The target is a bacterial gas vesicle protein.

Target sequence: MSESETTLTKVVNVDSKDWFLQDLIEIVNSGKMSFDVTLTVGGFLVSGTLVGGKEYFEGFGEEFSFGLSGEAAKKVKAAFAKNGNVYTQSGGQPMQPNYIHLKNAHFFHTSGSPVPENRGVWWRGRVSEVSGFSLGALVSEN

Starting binder: MRSPLEGRVRLAPELQADFEGEDELAARIAYGYFIALIGYKTARHNLRQDPDGGDADETRALIAELAAEIERFDRIVERRVREYRRRAAR

Predicted complex (target, then binder):
């Protein structure tokens, strides 16, 4: 019926963060590879390419600066890119990541077409909000 | 037996570009690199959960072996990037 004390002791820190997902995030945060995932977040499926934080901030900065003039665009891109430097700095590594980054992300609800239906977005979320994941991206067939 | 992950893991775009014309080689390197990395992290997790278990010494040996394999992949990638950039600078 009830769980053993050993089970309760093993989950004394009931961490809402999946350690295996955190390990996958650490791999992509090293900046050497990426792979597709599908996440369950807040009742939605979020599907995209798992990337490191450096790539996320560089890509977000590029898109955010798109409508700016050349000098302003460069400054904005540089400002966002600096936020990613923590993922590539030598000395001390983050013990476990708290954030997860997706490239070309799409959101799938139970019965709808993905949002957006065209090119996906850069997405950043908290690992603690991911209730489940699988490797591979969803593809919409209309 | 092939892993369902084969073909779904990619080198980062900057590194992938350094393997231009060698997509199959890059994919095999990415897969081997991923397996070594996740195996290393899983073995370390298992050791932390049971550091005095009957297989702890074998797990420590596996961790050391996988760490060496990761270093081999690191050097392969770094060497190809340096060679590519050397040629592009001419």
């Amino acid at each position: 019926m009830s769980e053993s004390e050993t089970t309760l002791t093993k989950v004394v820190n009931v961490d809402s963060k999946d350690w295996f997902l955190q390990d996958l995030i650490e791999i992509v945060n090293s900046g050497k590879m990426s792979f597709d995932v599908t996440l369950t977040v807040g009742g939605f499926l979020v599907s995209g390419t798992l990337v490191g934080g450096k790539e996320y901030f560089e890509g977000f900065g590029e898109e955010f600066s798109f409508g700016l003039s050349g000098e302003a665009a460069k400054k904005v891109k540089a400002a966002f890119a600096k936020n990613g430097n923590v993922y590539t700095q030598s000395g001390g590594q983050p013990m476990q990541p708290n954030y997860i980054h997706l490239k070309n992300a799409h959101f799938f609800h139970t019965s709808g077409s993905p949002v957006p239906e065209n090119r996906g977005v850069w997405w950043r979320g908290r690992v603690s909000e991911v209730s489940g994941f699988s490797l591979g991206a969803l593809v919409s067939e209309n | 037996m092939r892993s369902p992950l084969e073909g779904r893991v990619r080198l980062a775009p900057e590194l992938q570009a350094d393997f231009e014309g060698e997509d199959e080689l890059a994919a095999r390197i990415a897969y081997g690199y991923f397996i070594a990395l996740i195996g290393y992290k899983t073995a370390r997790h298992n050791l932390r959960q049971d550091p005095d278990g009957g297989d702890a010494d074998e797990t420590r040996a596996l961790i050391a072996e996988l760490a060496a394999e990761i270093e081999r992949f690191d050097r392969i990638v770094e060497r190809r990037v340096r060679e590519y950039r050397r040629r592009a600078a001419r």

Every structure and outcome here is a computed prediction, with no experiment to confirm it.

The first trial makes two mutations in the binder, R10H and A12W. Arg10, on a strand, pairs backbones with target Ser34 and forms a salt bridge with Asp36, while loop residue Ala12 bonds to the backbone of target Lys32. The variant's engagement with the target likely fades. His10 trades the salt bridge for a hydrogen bond, and Trp12 reaches target Gly31 as binder Leu15 loses Lys32. Lost charge or added bulk could be responsible, and the starting design remains the incumbent.

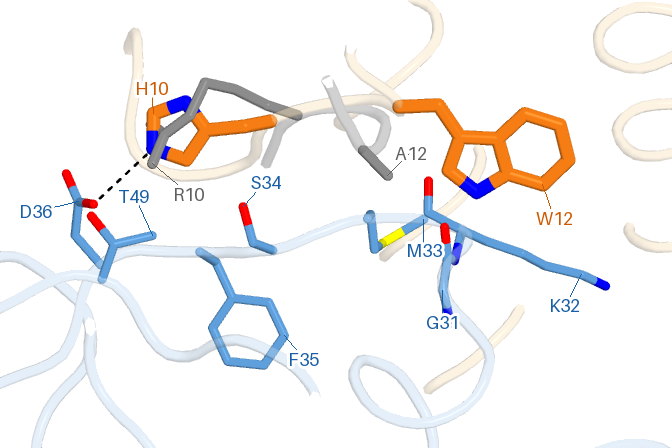
R10H and A12W beside target Lys32, Ser34 and Asp36, with old side chains gray, new ones orange and target residues blue. Here and below, any dashes link polar atoms that lie close in one sampled model; the text follows the consensus of the predictions, so the two can differ.

Next come P13E and F34I. Pro13 only grazes target Glu55, whereas Phe34, on the second helix, nestles among target Leu24, Ile27, Met33 and Phe35. This variant is predicted to lose much of its affinity. It cannot be placed reliably on the target, perhaps because isoleucine underfills that hydrophobic patch.

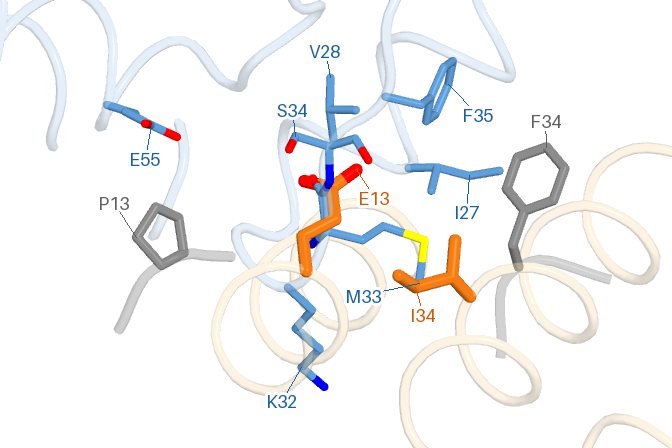
F34I and P13E laid onto the incumbent's pose, near target Ile27, Met33, Phe35 and Glu55.

F34Y alone adds a hydroxyl to that same ring. The modelled association is disfavored relative to the incumbent. Tyr34 keeps target Met33 and Phe35 but loses Leu24 and Ile27, suggesting that a polar tip sits poorly in this greasy site.

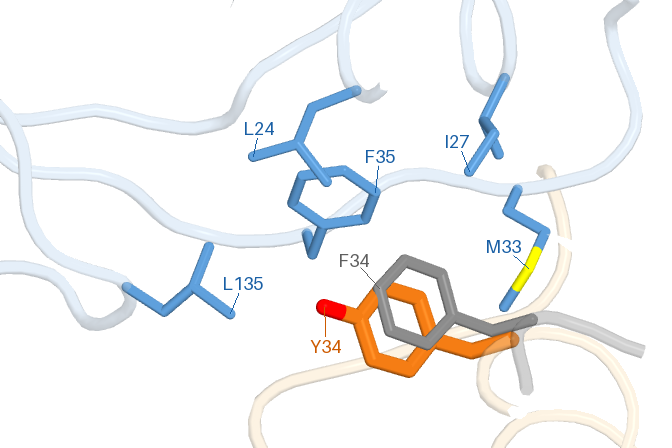
F34Y among target Leu24, Ile27, Met33 and Phe35.

L15E and H45L alter Leu15, which leans on target Lys32 from the first helix, and His45, which meets target Trp19 from the second. Engagement likely fades sharply. No dependable complex emerges, so contacts cannot say which mutation is responsible.

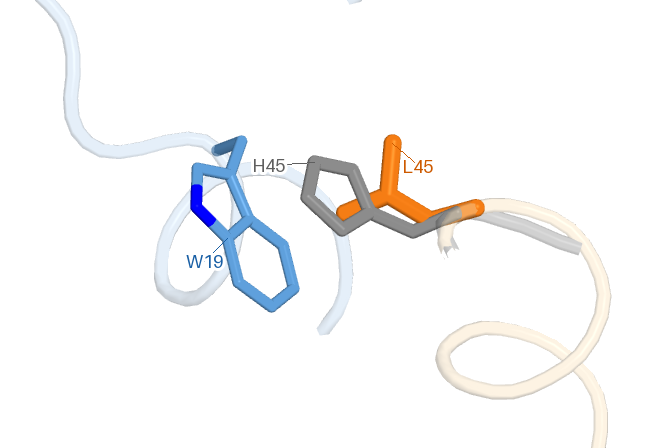
H45L beside target Trp19.

Y33L and K41L both sit on the second helix. Tyr33 hydrogen-bonds to target Lys32 and touches Met33, while Lys41 lies across target Asp23 and Ile27 and pairs with Glu26. The variant is expected to keep the incumbent's affinity, and is not carried forward. The leucines retain some packing without the polar bonds, and binder Arg44 takes over the Glu26 salt bridge, which may compensate.

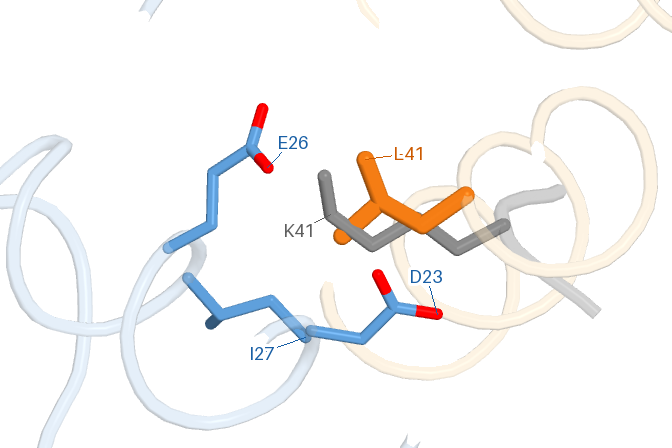
K41L facing target Asp23, Glu26 and Ile27.

D74S replaces the third-helix aspartate that forms a salt bridge with target Lys32. Predicted association is less favorable than the incumbent's. Ser74 still hydrogen-bonds to the lysine, and binder Pro13 settles against target Glu55, but neither seems to replace the attraction of opposite charges.

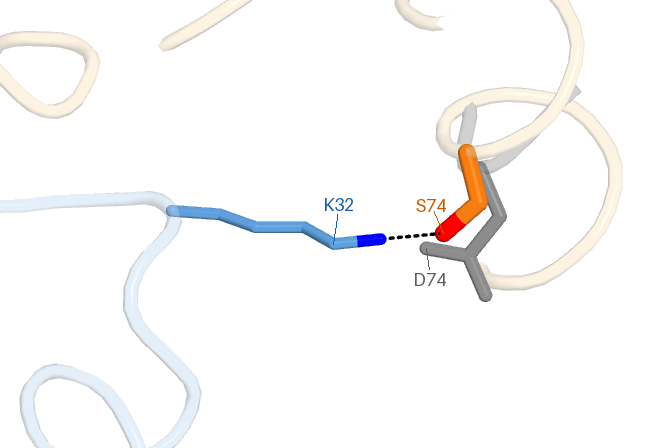
D74S beside target Lys32.

R8I changes a loop residue resting on target Gly136, and I38V trims a second-helix side chain touching target Phe20, Leu24 and Ile27. Engagement likely intensifies, making this the new incumbent. Ile8 adds contact with target Phe35 and a backbone hydrogen bond to Asp36. Val38 keeps only Phe20, while binder Phe34 gains target Leu135. Isoleucine favors extended backbones and may lengthen the strand pairing, though neither mutation is tested alone.

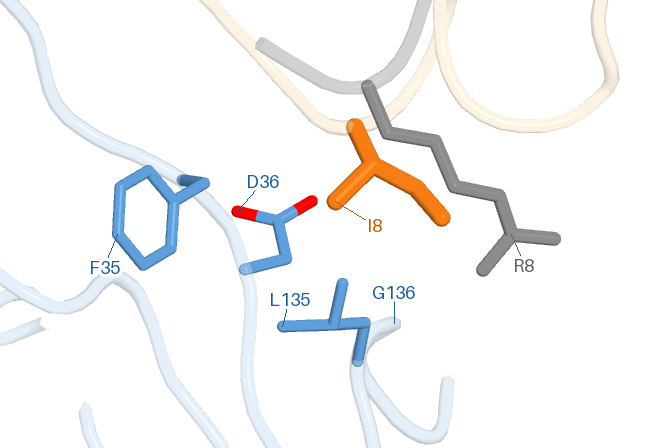
R8I near target Phe35, Asp36 and Gly136.

A12V and H45I put branched side chains where Ala12 meets target Lys32 and His45 meets target Trp19. The variant is predicted to lose a great deal of affinity. Val12 keeps its backbone bond and adds target Gly31 and Met33, and Ile45 still touches Trp19, so the contacts leave the drop unexplained.

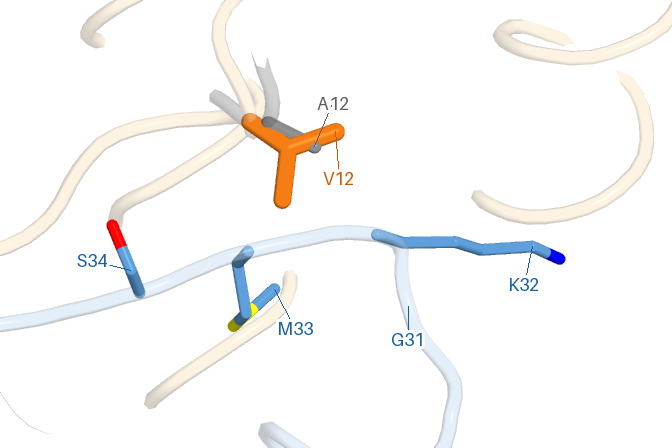
A12V against target Gly31, Lys32 and Met33.

I8R restores arginine where Ile8 pairs with target Asp36, and Y33L removes the hydroxyl bonded to target Lys32. Computed association is disfavored relative to the incumbent. Arg8 only skims the target, Leu33 packs without a hydrogen bond, and binder Phe34 loses target Leu135. Since Y33L is tolerated alongside K41L, the lost backbone pairing seems the likelier cause.

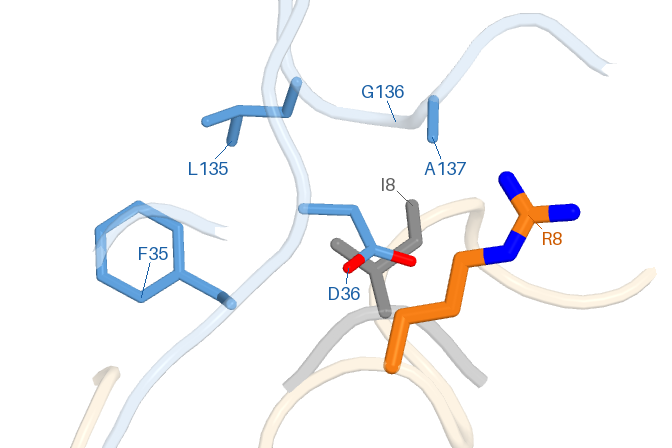
I8R near target Phe35, Asp36, Leu135 and Gly136.

Y33D and H45I replace the rings lying against target Lys32 and Trp19, respectively. Engagement likely weakens. Asp33 forms a salt bridge with Lys32 and Ile45 stays on Trp19, but binder Ile8 loses target Phe35. The new charge pair apparently cannot repay what the two mutations cost.

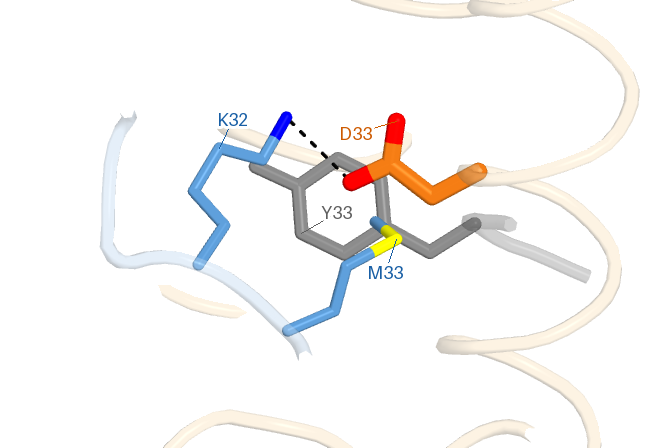
Y33D beside target Lys32 and Met33.

L15Y puts a ring where Leu15 touches target Lys32. Affinity is expected to hold level, and the incumbent stays. Tyr15 meets the same lysine and finds no new partner, so its extra size seems to add little.

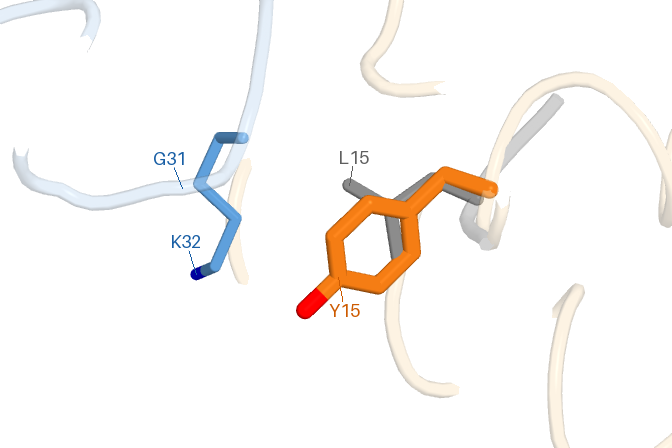
L15Y near target Gly31 and Lys32.

F34Y returns with K41I, altering both the ring in the target's hydrophobic patch and the lysine paired with target Glu26. Modelled association is strongly disfavored. The binder has no trustworthy placement, but losing the lysine's charge may compound the penalty seen with Tyr34 alone.

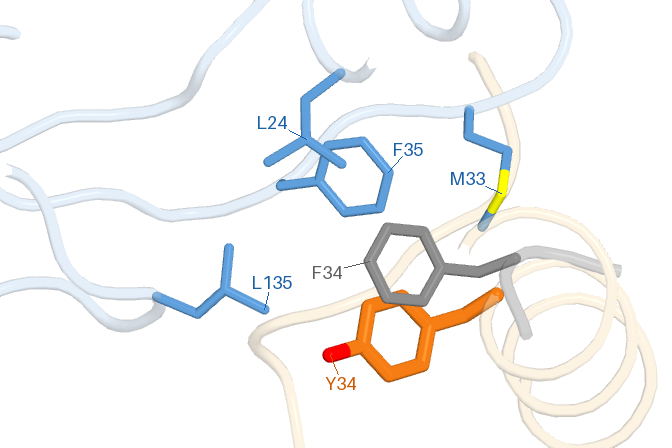
F34Y among target Leu24, Met33, Phe35 and Leu135.

L15I reshapes the leucine against target Lys32, while Y31V shrinks a second-helix residue with no lasting target contact. Engagement likely intensifies, and both mutations join the incumbent. Ile15 still touches Lys32, while binder Leu5 and Ile8 ease away from target Leu135 and Phe35, respectively. These contacts do not explain the gain, which might arise within the binder's own fold.

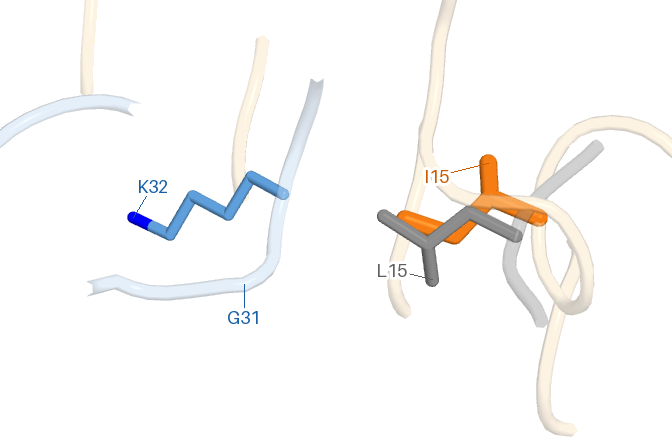
L15I near target Gly31 and Lys32.

G7A and L11R change a loop glycine that brushes target Asp36 and a strand leucine that brushes target Lys32 and Met33. Predicted affinity falls steeply. Ala7 remains peripheral and Arg11 presses against Lys32, while binder Val9 loses target Phe35 and binder Arg10 loses a hydrogen bond to target Thr49. Neighboring positive charges or a stiffer loop could be disturbing the strand.

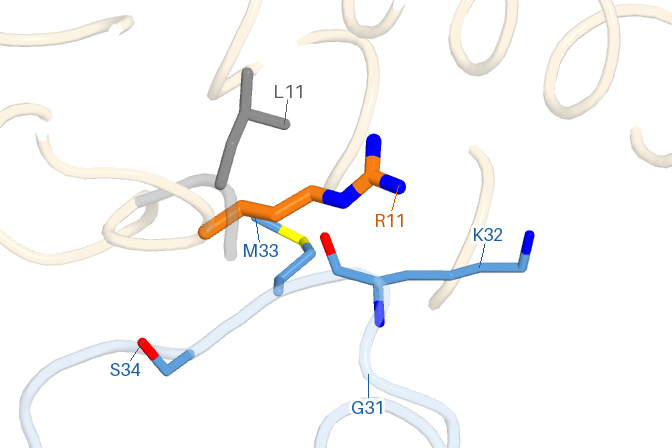
L11R alongside target Lys32, Met33 and Ser34.

Y33H and K41L revisit the binder's polar links to target Lys32 and Glu26. Computed association is less favorable than the incumbent's. His33 touches only target Met33 and Leu41 lacks the salt bridge, although binder Phe34 gains target Ile27. No substitute bridge from binder Arg44 appears this time, which may leave the losses uncompensated.

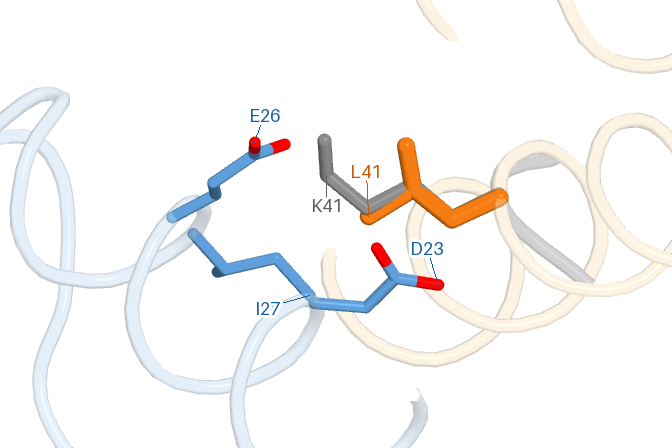
K41L across from target Asp23, Glu26 and Ile27.

Y33D is now paired with R44H. Tyr33 lies against target Lys32 and Met33, while Arg44 has no consistent partner on the target. Engagement likely fades dramatically. With no reliable complex to inspect, the cause is uncertain, though both mutations make the second helix more negative, and it faces acidic target residues.

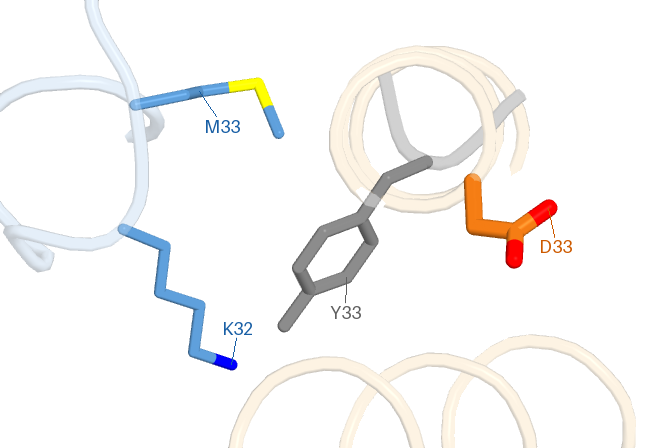
Y33D laid onto the incumbent's pose, beside target Lys32 and Met33.

V38W greatly enlarges a side chain that touches only target Phe20. The variant is expected to match the incumbent's affinity, so valine stays. Trp38 also reaches target Leu24, Ile27 and Leu135, but the cost of fitting its bulk may cancel that extra burial.

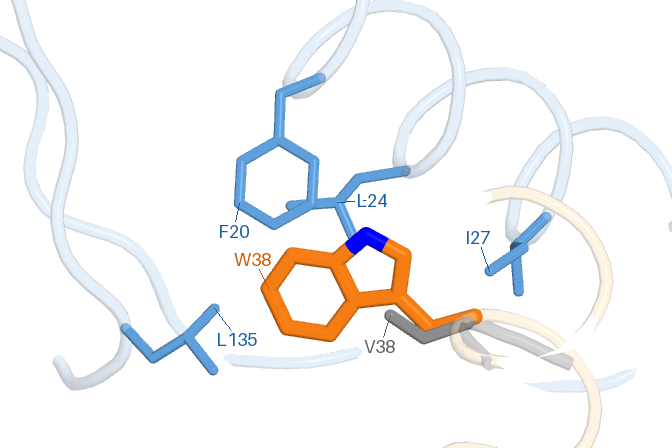
V38W among target Phe20, Leu24, Ile27 and Leu135.

D18A removes a first-helix charge that makes no sustained contact with the target. Predicted association is favored over the incumbent, and the mutation is kept. Ala18 also stays off the interface, so contacts offer no explanation. Alanine suits helices better than aspartate and may steady the fold.

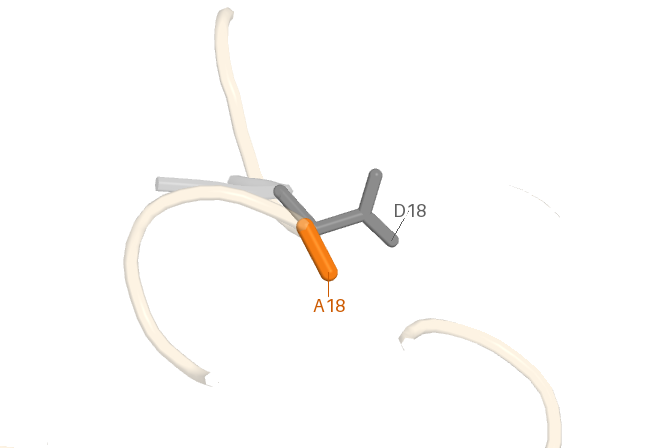
D18A, with no target residue close enough to draw.

L5T changes a loop leucine that now only grazes target Leu135, and V38F enlarges the valine on target Phe20. Engagement likely fades. Thr5 has no stable target contact, Phe38 adds target Leu24 and Ile27, and binder Phe34 also gains Ile27. However, binder Tyr33 loses its hydrogen bond to target Lys32, hinting at a shifted fit. Size alone is an unlikely cause, since tryptophan is tolerated at position 38.

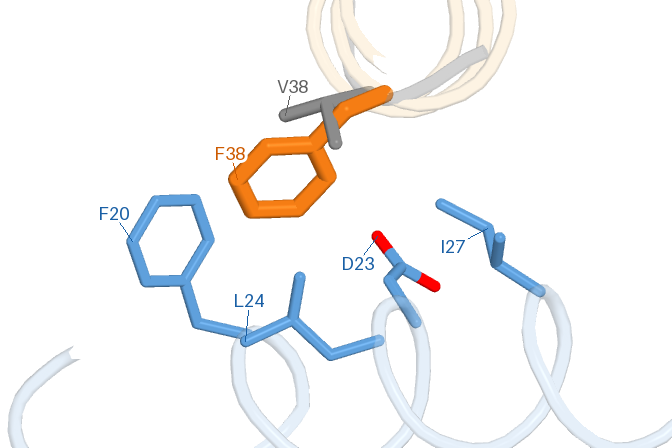
V38F facing target Phe20, Leu24 and Ile27.

The best design overall carries R8I, L15I, D18A, Y31V and I38V. It is predicted to bind far better than the start, with a confidently modelled interface.

Final binder: MRSPLEGIVRLAPEIQAAFEGEDELAARIAVGYFIALVGYKTARHNLRQDPDGGDADETRALIAELAAEIERFDRIVERRVREYRRRAAR

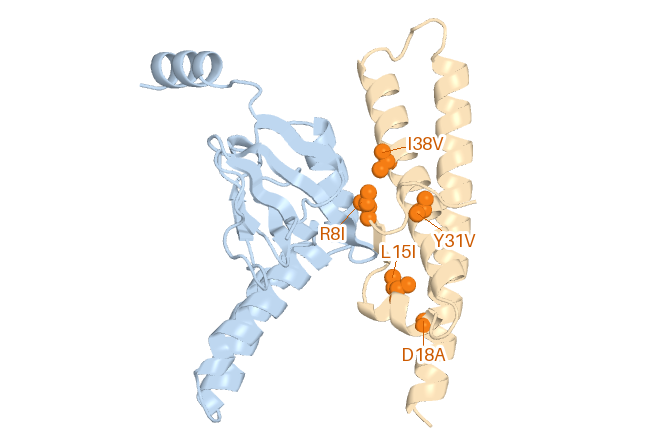
The final complex, with the target pale blue, the binder pale orange and side chains that differ from the start as orange spheres.

Against this target, the predictions favor a binder whose residues 8 to 12 pair backbones with target Lys32, Ser34 and Asp36, using isoleucine at 8, valine at 9, arginine at 10 and alanine at 12. The target's hydrophobic patch suits phenylalanine at binder position 34, supported by Leu37 and a modest valine at 38. Target Lys32 is best surrounded by a hydrophobic residue at binder position 15, tyrosine at 33 and a negative charge at 74. Binder Lys41 and His45 cover target Glu26 and Trp19, and away from the interface, alanine is preferred at 18.

The predictions discourage a hydroxyl on the ring at binder position 34 and serine at 74, and give no reward for bulk at 38. Larger residues at 12, arginine at 11, aspartate at 33 and aliphatic replacements at 45 also look risky, though each is seen only alongside another mutation.